# Side-chain replacements in a minibinder against CsrA

A lone tryptophan marked the edge of the binding site on the translational regulator CsrA from Bacillota, in a loop leading into helices rich in methionine and leucine. An 88-residue minibinder was modelled against this surface. All structures were computed, and the effect of each change on binding was judged by calculation rather than measured.

Target sequence: MLCLSLNQGEYMTIGENVVVQLDHVTGDRCRLVIHAPKEVPILRGEVLERNGGQRPECVYDGHRYHKKELIWNRSKAQALAAMRRLLEEMDGANSDVQALRRQLNHMFPPADGGAGDSPQTTQFSNG

Starting binder sequence: GKKLVRKLFKAFAKILKDMEDIFEEILQKENENYGYFFEFEFEEFDFEEFSEEELLEFLYYFAKYFKEEGKNDDYGQFFYLIYLLFRQ

Predicted complex (target, then binder):
């Protein structure tokens, strides 16, 4: 088993024809750029498994894909406030705009509007 | 018009950034013959890179995915309402 550490922008090779480059890291996610011949299939593990493929034996079975849950912060609260402002700029007589306003308030009920309050979120089904 | 709808979608995408993998899966299903993942990040993505038709497909498939895969009917309904508004 080979373990590597890469800085952003560095790359590794797998054989002669496959290159994997770490493009950047944001939070606890990384972006990989993969260059490979067209005949080499490239799939995310979740896609492989959802389409009936088996998880490879060499992959650790310590993580379950849970449904994604929202982690509220000031940036997301600001985005919600922006969405409310955008919907107010739209034609209030348009029935689709009215439906969007109702749906937004249903998903994220208004609160005091302060940065300290988090909107309620609907619980996701397990995936 | 459509400029405001694009801004609305971009703001909603910031809220849903933790679900970015779902967006990439939907796009990958449309392009299963490609040897790479789509370069899509909610925080840095400029939706001007999508044509109007591509964005409509994206919105429709997101609405369908959230409703049919049981992830969240409320988010699926919101994407569908954006789709209806943007289609006009």
């Amino acid at each position: 088993m080979l373990c590597l550490s890469l800085n952003q922008g560095e790359y590794m090779t797998i054989g002669e024809n496959v290159v994997v480059q770490l493009d950047h890291v944001t939070g606890d996610r990384c972006r990989l750029v993969i260059h490979a011949p067209k005949e080499v299939p490239i799939l995310r593990g979740e896609v492989l498994e959802r389409n009936g493929g088996q998880r490879p034996e060499c992959v650790y079975d310590g993580h379950r894909y849970h449904k994604k849950e929202l982690i509220w912060n000031r940036s997301k609260a600001q985005a919600l406030a922006a969405m409310r402002r955008l919907l107010e700029e739209m034609d209030g007589a348009n029935s689709d705009v009215q439906a969007l306003r109702r749906q937004l308030n249903h998903m994220f009920p208004p609160a005091d509007g302060g940065a300290g309050d988090s909107p309620q979120t609907t619980q996701f089904s397990n995936g | 018009g459509k400029k405001l709808v694009r801004k609305l979608f971009k703001a909603f995408a910031k809220i849903l950034k933790d679900m970015e993998d779902i967006f990439e899966e939907i796009l990958q299903k449309e392009n299963e013959n490609y040897g790479y993942f789509f370069e899509f990040e909610f925080e840095e993505f400029d939706f001007e890179e999508f044509s109007e038709e591509e964005l409509l497909e994206f919105l429709y498939y997101f609405a369908k995915y959230f409703k049919e895969e049981g992830k969240n009917d409320d988010y699926g309904q919101f994407f569908y309402l954006i789709y209806l508004l943007f289609r006009q």

The binder's first and fourth helices covered a nonpolar face that included target Trp72, Met83, Leu100 and Met107, while its acidic second helix met target Arg29, Arg44 and Arg50. Each round of replacements was made on the running best, initially the starting design, and compared with it.

## Round 1: leucine 8 to tyrosine

Changing binder leucine 8 to tyrosine was predicted to be strongly deleterious. The leucine, in the first helix, had nestled among target Met83, Leu87 and Met90, and the variant could not be placed reliably on the target. A larger ring with a polar tip probably fitted poorly among these greasy side chains. Leu8 was kept.

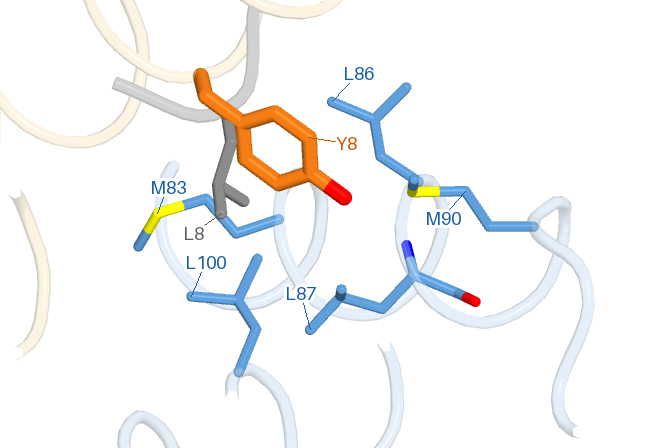
Leucine 8 to tyrosine near target Met83, Leu87 and Met90, with the old side chain gray, the new one orange and target residues blue. Here and below, any dashes link polar atoms that lie close in one sampled model; some don't hold up in repeat predictions, and the text doesn't count them.

## Round 2: phenylalanine 37 to tyrosine and tyrosine 75 to alanine

Together, phenylalanine 37 to tyrosine and tyrosine 75 to alanine greatly reduced predicted binding and were discarded. Binder Phe37, in a loop, had only grazed target Ile42, whereas Tyr75 in the fourth helix had rested against target Leu70 and Met107. No dependable arrangement of the complex emerged. Losing the Tyr75 ring was a plausible cause, but neither replacement was tested alone.

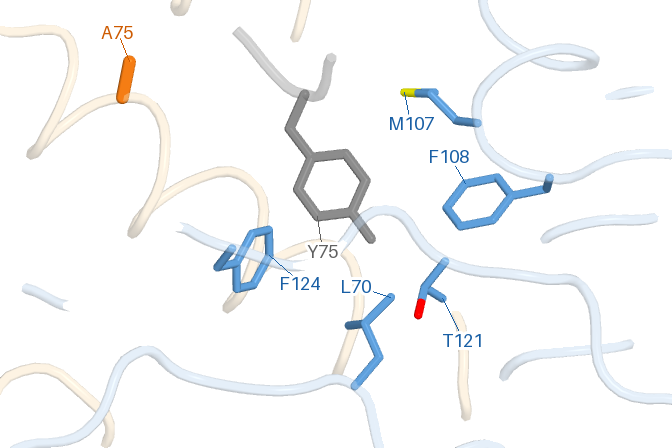
Tyrosine 75 to alanine, overlaid on the earlier pose, near target Leu70, Met107 and Phe108.

## Round 3: phenylalanine 37 to aspartate

Phenylalanine 37 to aspartate was predicted to be neutral. The faint contact with target Ile42 disappeared, as did that between binder Leu16 and target Leu70. Since a small acid could stand in for the ring, this loop position apparently contributed little. The running best stayed as it was.

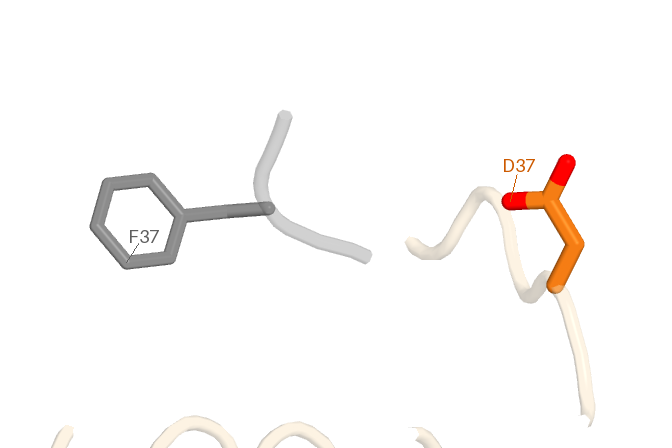
Phenylalanine 37 to aspartate, with the old binder overlaid on the new pose and no target residue near enough to draw.

## Round 4: glutamine 28 to methionine

Predicted binding was essentially unchanged by glutamine 28 to methionine, which was not adopted. From the second helix, the glutamine had brushed target Ile42, Leu43, Arg44 and Val47. Methionine found no lasting partner, suggesting that the position was too peripheral to exploit those nonpolar neighbors.

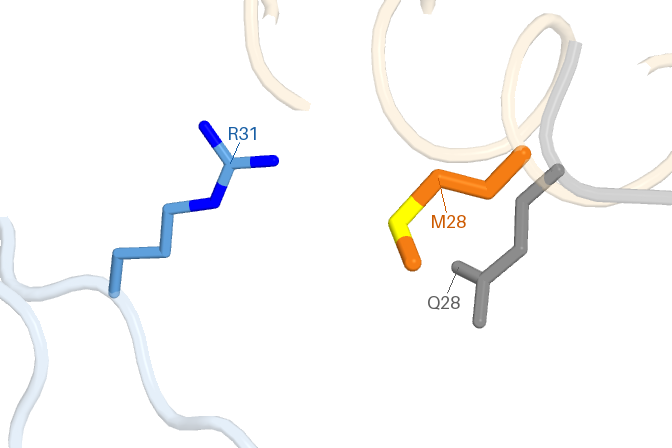
Glutamine 28 to methionine near target Arg31, with the old binder overlaid on the new pose.

## Round 5: phenylalanine 12 to serine and isoleucine 15 to methionine

The pairing of phenylalanine 12 to serine with isoleucine 15 to methionine, both in the first helix, was computed to be unfavorable. Phe12 had lain against target Met83, Met107 and Phe108, but serine scarcely reached Met83. At position 15, methionine retained target Ala79, Leu80 and Phe108 while trading Leu70 and Trp72 for Lys76 and Met83.

The binder also shifted, bringing its Ile82 against target Leu100 and giving up contacts with target Arg29. Lost aromatic bulk or the more flexible methionine could have been responsible, and neither replacement was carried forward.

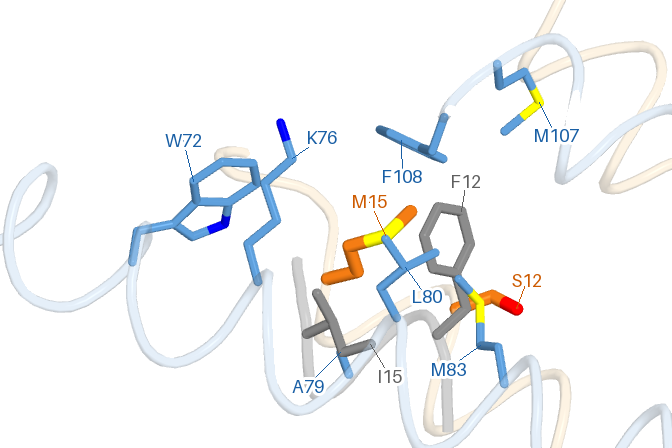
Phenylalanine 12 to serine and isoleucine 15 to methionine among target Trp72, Leu80, Met83, Met107 and Phe108.

## Round 6: phenylalanine 78 to tyrosine

With phenylalanine 78 changed to tyrosine, the design scored far below the running best and was dropped. This fourth-helix ring had been surrounded by target Met83, Leu100, Gln103, Leu104 and Met107, and adding a hydroxyl left no convincing binding mode. The pocket probably lacked either room for that group or a hydrogen-bond partner to repay its burial.

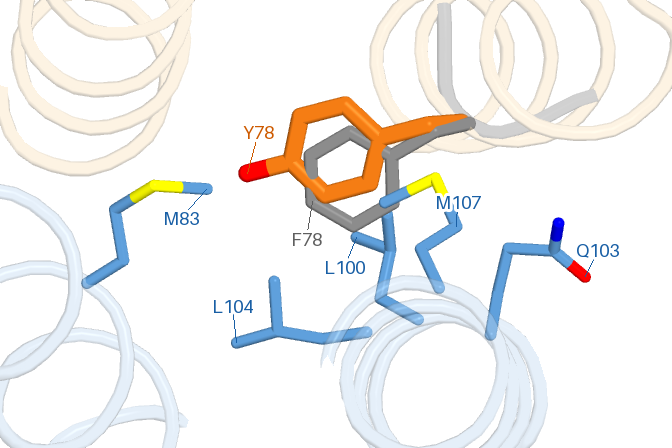
Phenylalanine 78 to tyrosine, overlaid on the earlier pose, among target Met83, Leu100, Gln103, Leu104 and Met107.

## Round 7: aspartate 21 to glutamate

Lengthening aspartate 21 to glutamate was computed to be neutral. The aspartate, in the second helix, had formed salt bridges with target Arg29 and Arg44, while glutamate held no persistent contact. Those bridges seemed to be worth little, as is common for ion pairs exposed to water. Asp21 remained.

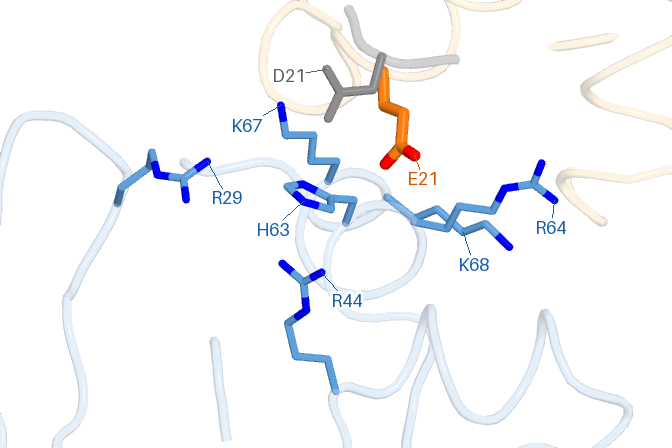
Aspartate 21 to glutamate near target Arg29, Arg44 and Lys68.

## Round 8: aspartate 18 to asparagine

Aspartate 18 to asparagine left predicted binding about the same and was not retained. In the loop after the first helix, the aspartate had hydrogen-bonded to the backbone of target Ile71 and paired with target Lys76. The uncharged amide merely skimmed target Lys68, Glu69 and Leu70, and the binder moved, shedding contacts with target Arg29. The contacts did not explain why these losses cost so little.

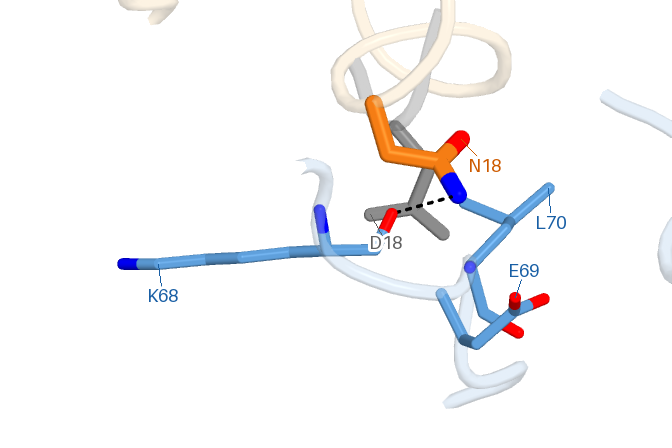
Aspartate 18 to asparagine near target Lys68, Glu69 and Leu70, with the old binder overlaid on the new pose.

## Round 9: lysine 7 to methionine

The replacement of lysine 7 to methionine scored about level with the running best. Both side chains leaned from the first helix onto target Leu86, so the hydrocarbon stem of lysine probably already supplied what methionine offered. Lys7 stayed.

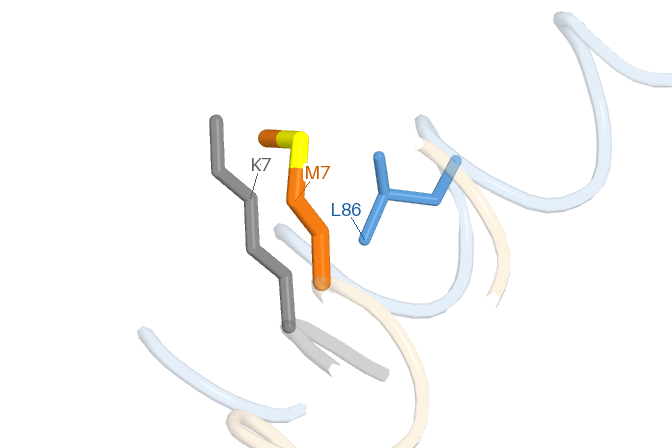
Lysine 7 to methionine beside target Leu86.

## Round 10: glycine 35 to aspartate and glutamate 41 to aspartate

Together, glycine 35 to aspartate and glutamate 41 to aspartate were predicted to be beneficial, and the variant became the running best. Of these binder loop residues, Gly35 had made no lasting target contact and Glu41 had lightly touched target His24 and Arg31. Neither aspartate engaged the target steadily, and binder Asp21 lost its bridge to target Arg29. The contacts therefore left the gain unexplained. An altered loop conformation was possible, but neither replacement could be credited separately.

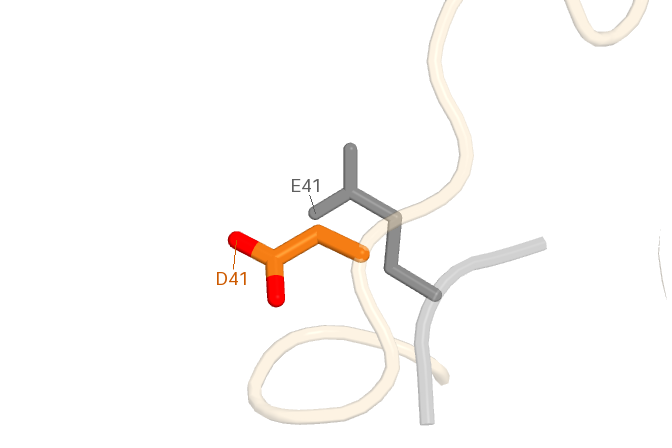
Glutamate 41 to aspartate, with the old binder overlaid on the new pose and no target residue near enough to draw.

## Round 11: methionine 19 to tyrosine

Methionine 19 to tyrosine was predicted to improve binding and was carried forward. In the running best, this loop methionine had no stable hold on the target. Tyrosine lay against target Lys68 and Leu70 and hydrogen-bonded to the Lys68 backbone. A rigid ring with hydrogen-bonding capacity plausibly suited a target loop that offered both hydrocarbon surface and free backbone groups.

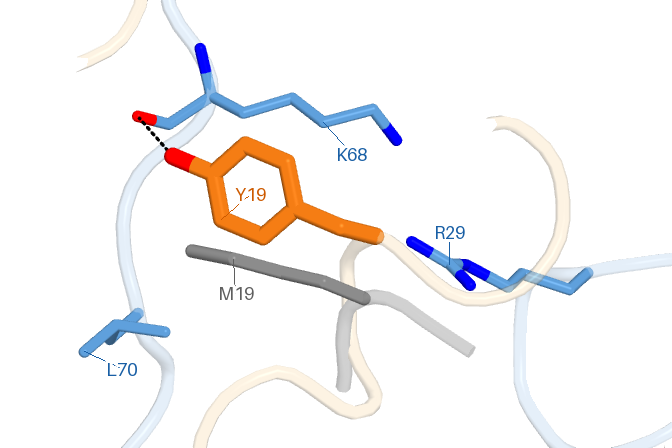
Methionine 19 to tyrosine near target Arg29, Lys68 and Leu70.

## Round 12: lysine 17 to arginine

Changing lysine 17 to arginine was predicted to be neutral. The loop lysine had by then no regular partner, whereas arginine pressed against target Lys76, bringing positive charges together. The binder shifted, gaining salt bridges to target Arg29 and Arg44 but placing its Asp21 near target Glu46. Attraction and repulsion may have cancelled, and Lys17 was kept.

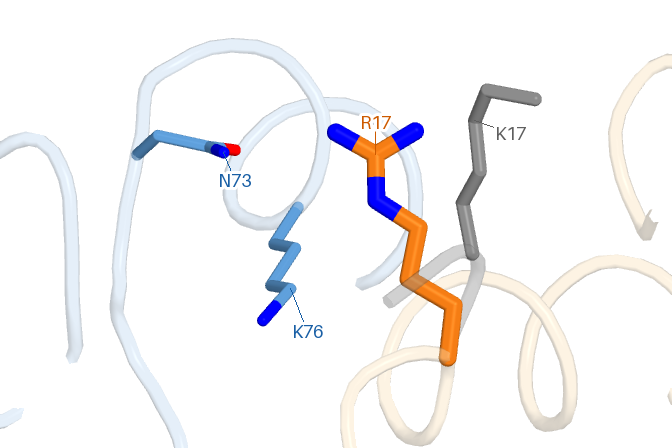
Lysine 17 to arginine near target Asn73 and Lys76.

## Round 13: isoleucine 82 to valine

Shortening isoleucine 82 to valine was predicted to impair binding, so the running best stood. The isoleucine, in the fourth helix, had only marginal contact with target Leu100. Valine settled against that residue, but binder Leu85 lost its packing with target Asp96 and Leu100. The larger side chain may have helped seat the helix so that its neighbors could reach the target.

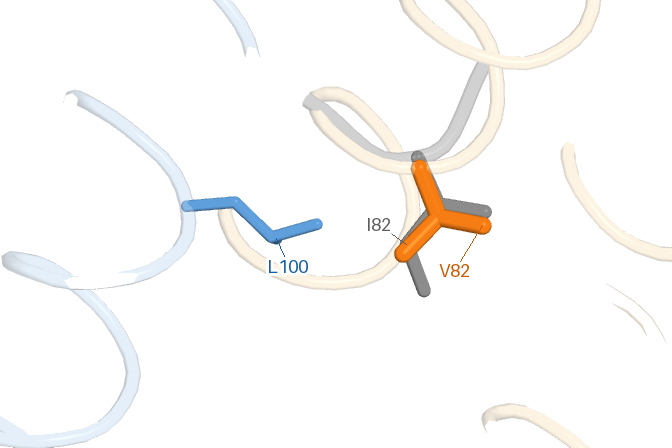
Isoleucine 82 to valine beside target Leu100.

## Round 14: isoleucine 82 to aspartate

Isoleucine 82 to aspartate was computed to be highly unfavorable and was set aside. The variant had no well-defined position on the target, a severe result for a residue that had hardly met target Leu100. As with valine, a supporting role seemed likely: aspartate favors helices poorly, and its charge is costly in nonpolar surroundings.

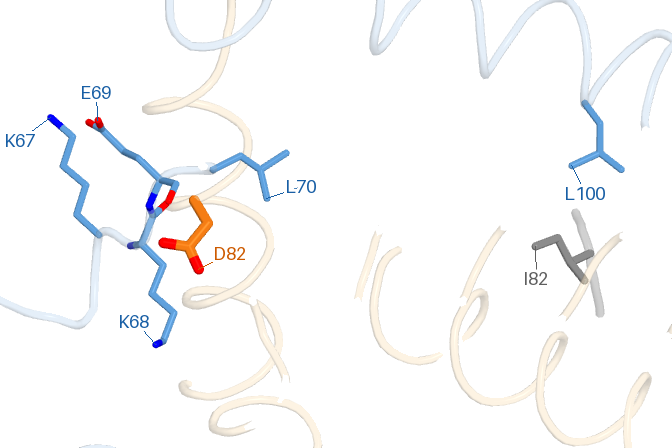
Isoleucine 82 to aspartate, overlaid on the earlier pose, with target Lys68, Glu69, Leu70 and Leu100.

## Round 15: aspartate 18 to glutamate

Predicted binding was improved by aspartate 18 to glutamate, which joined the running best. Glutamate gave up a backbone hydrogen bond to target Lys68 but preserved the bond to the Ile71 backbone and the bridge to Lys76, and added packing against Leu70 and Ile71. Binder Ile15 also gained a backbone hydrogen bond to target Lys76. Because asparagine had been neutral here, albeit in an earlier design, extra reach and packing offered a likelier explanation than charge alone.

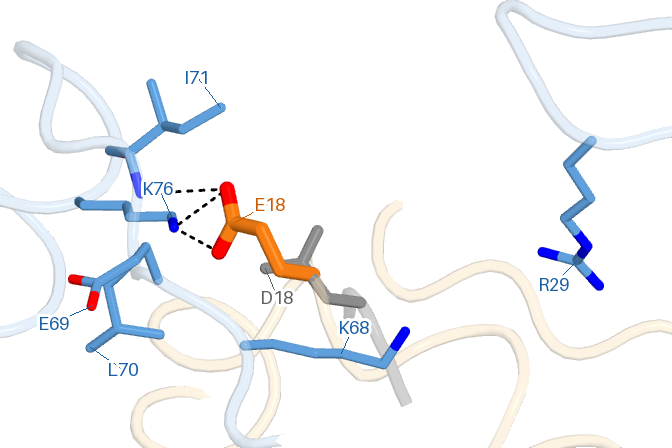
Aspartate 18 to glutamate near target Lys68, Leu70, Ile71 and Lys76.

## Round 16: phenylalanine 78 to methionine

Phenylalanine 78 to methionine made little difference to predicted binding and was not adopted. Methionine lost target Met83 but maintained contact with Leu100, Gln103, Leu104 and Met107, while the binder's first helix gained packing against target Ala79 and Leu86. Set beside the tyrosine result, this suggested that the pocket needed a nonpolar occupant that fitted, aromatic or otherwise.

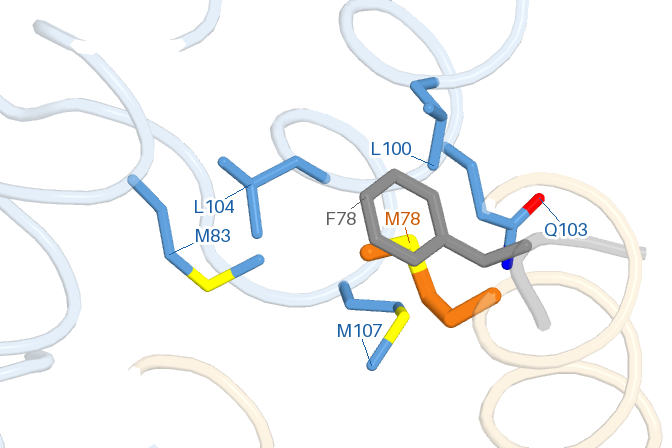
Phenylalanine 78 to methionine among target Met83, Leu100, Gln103, Leu104 and Met107.

## The resulting design

The best design overall came from round 15 and scored far above the start, with a confidently predicted interface. It combined aspartate 18 to glutamate, methionine 19 to tyrosine, glycine 35 to aspartate and glutamate 41 to aspartate.

Final binder sequence: GKKLVRKLFKAFAKILKEYEDIFEEILQKENENYDYFFEFDFEEFDFEEFSEEELLEFLYYFAKYFKEEGKNDDYGQFFYLIYLLFRQ

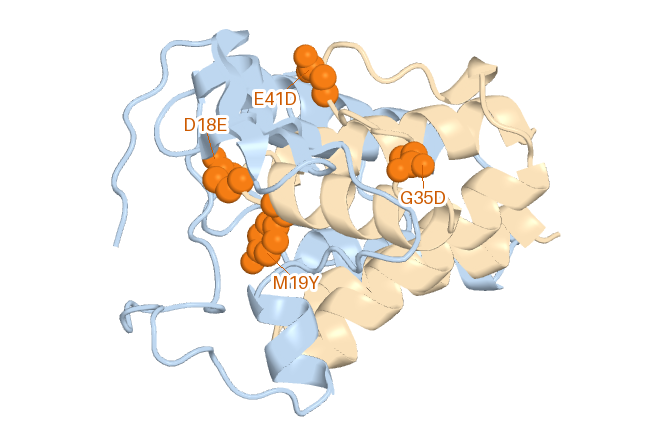
The final complex, with the target pale blue, the binder pale orange and side chains that differ from the start as orange spheres.

## What the target asked of a binder

The predictions favored a closely fitted nonpolar core against the target's helices, with leucine at binder position 8, phenylalanine or methionine at 78, and isoleucine in support at 82. They also favored keeping Phe12, Ile15 and Tyr75, although that evidence came only from paired replacements. Beside the target loop from Lys68 to Ile71, they preferred binder Glu18 and Tyr19, which combined packing with hydrogen bonds to the target backbone. Aspartates at 35 and 41 were favored as a pair, for reasons that remained unclear.

Binder positions 7, 17, 21, 28 and 37 tolerated the replacements tried, and individual salt bridges to the target's arginines appeared dispensable. The changes to avoid, by these predictions, were tyrosine at 8 or 78, a smaller or acidic side chain at 82, and probably the removal of aromatic bulk at 12 or 75.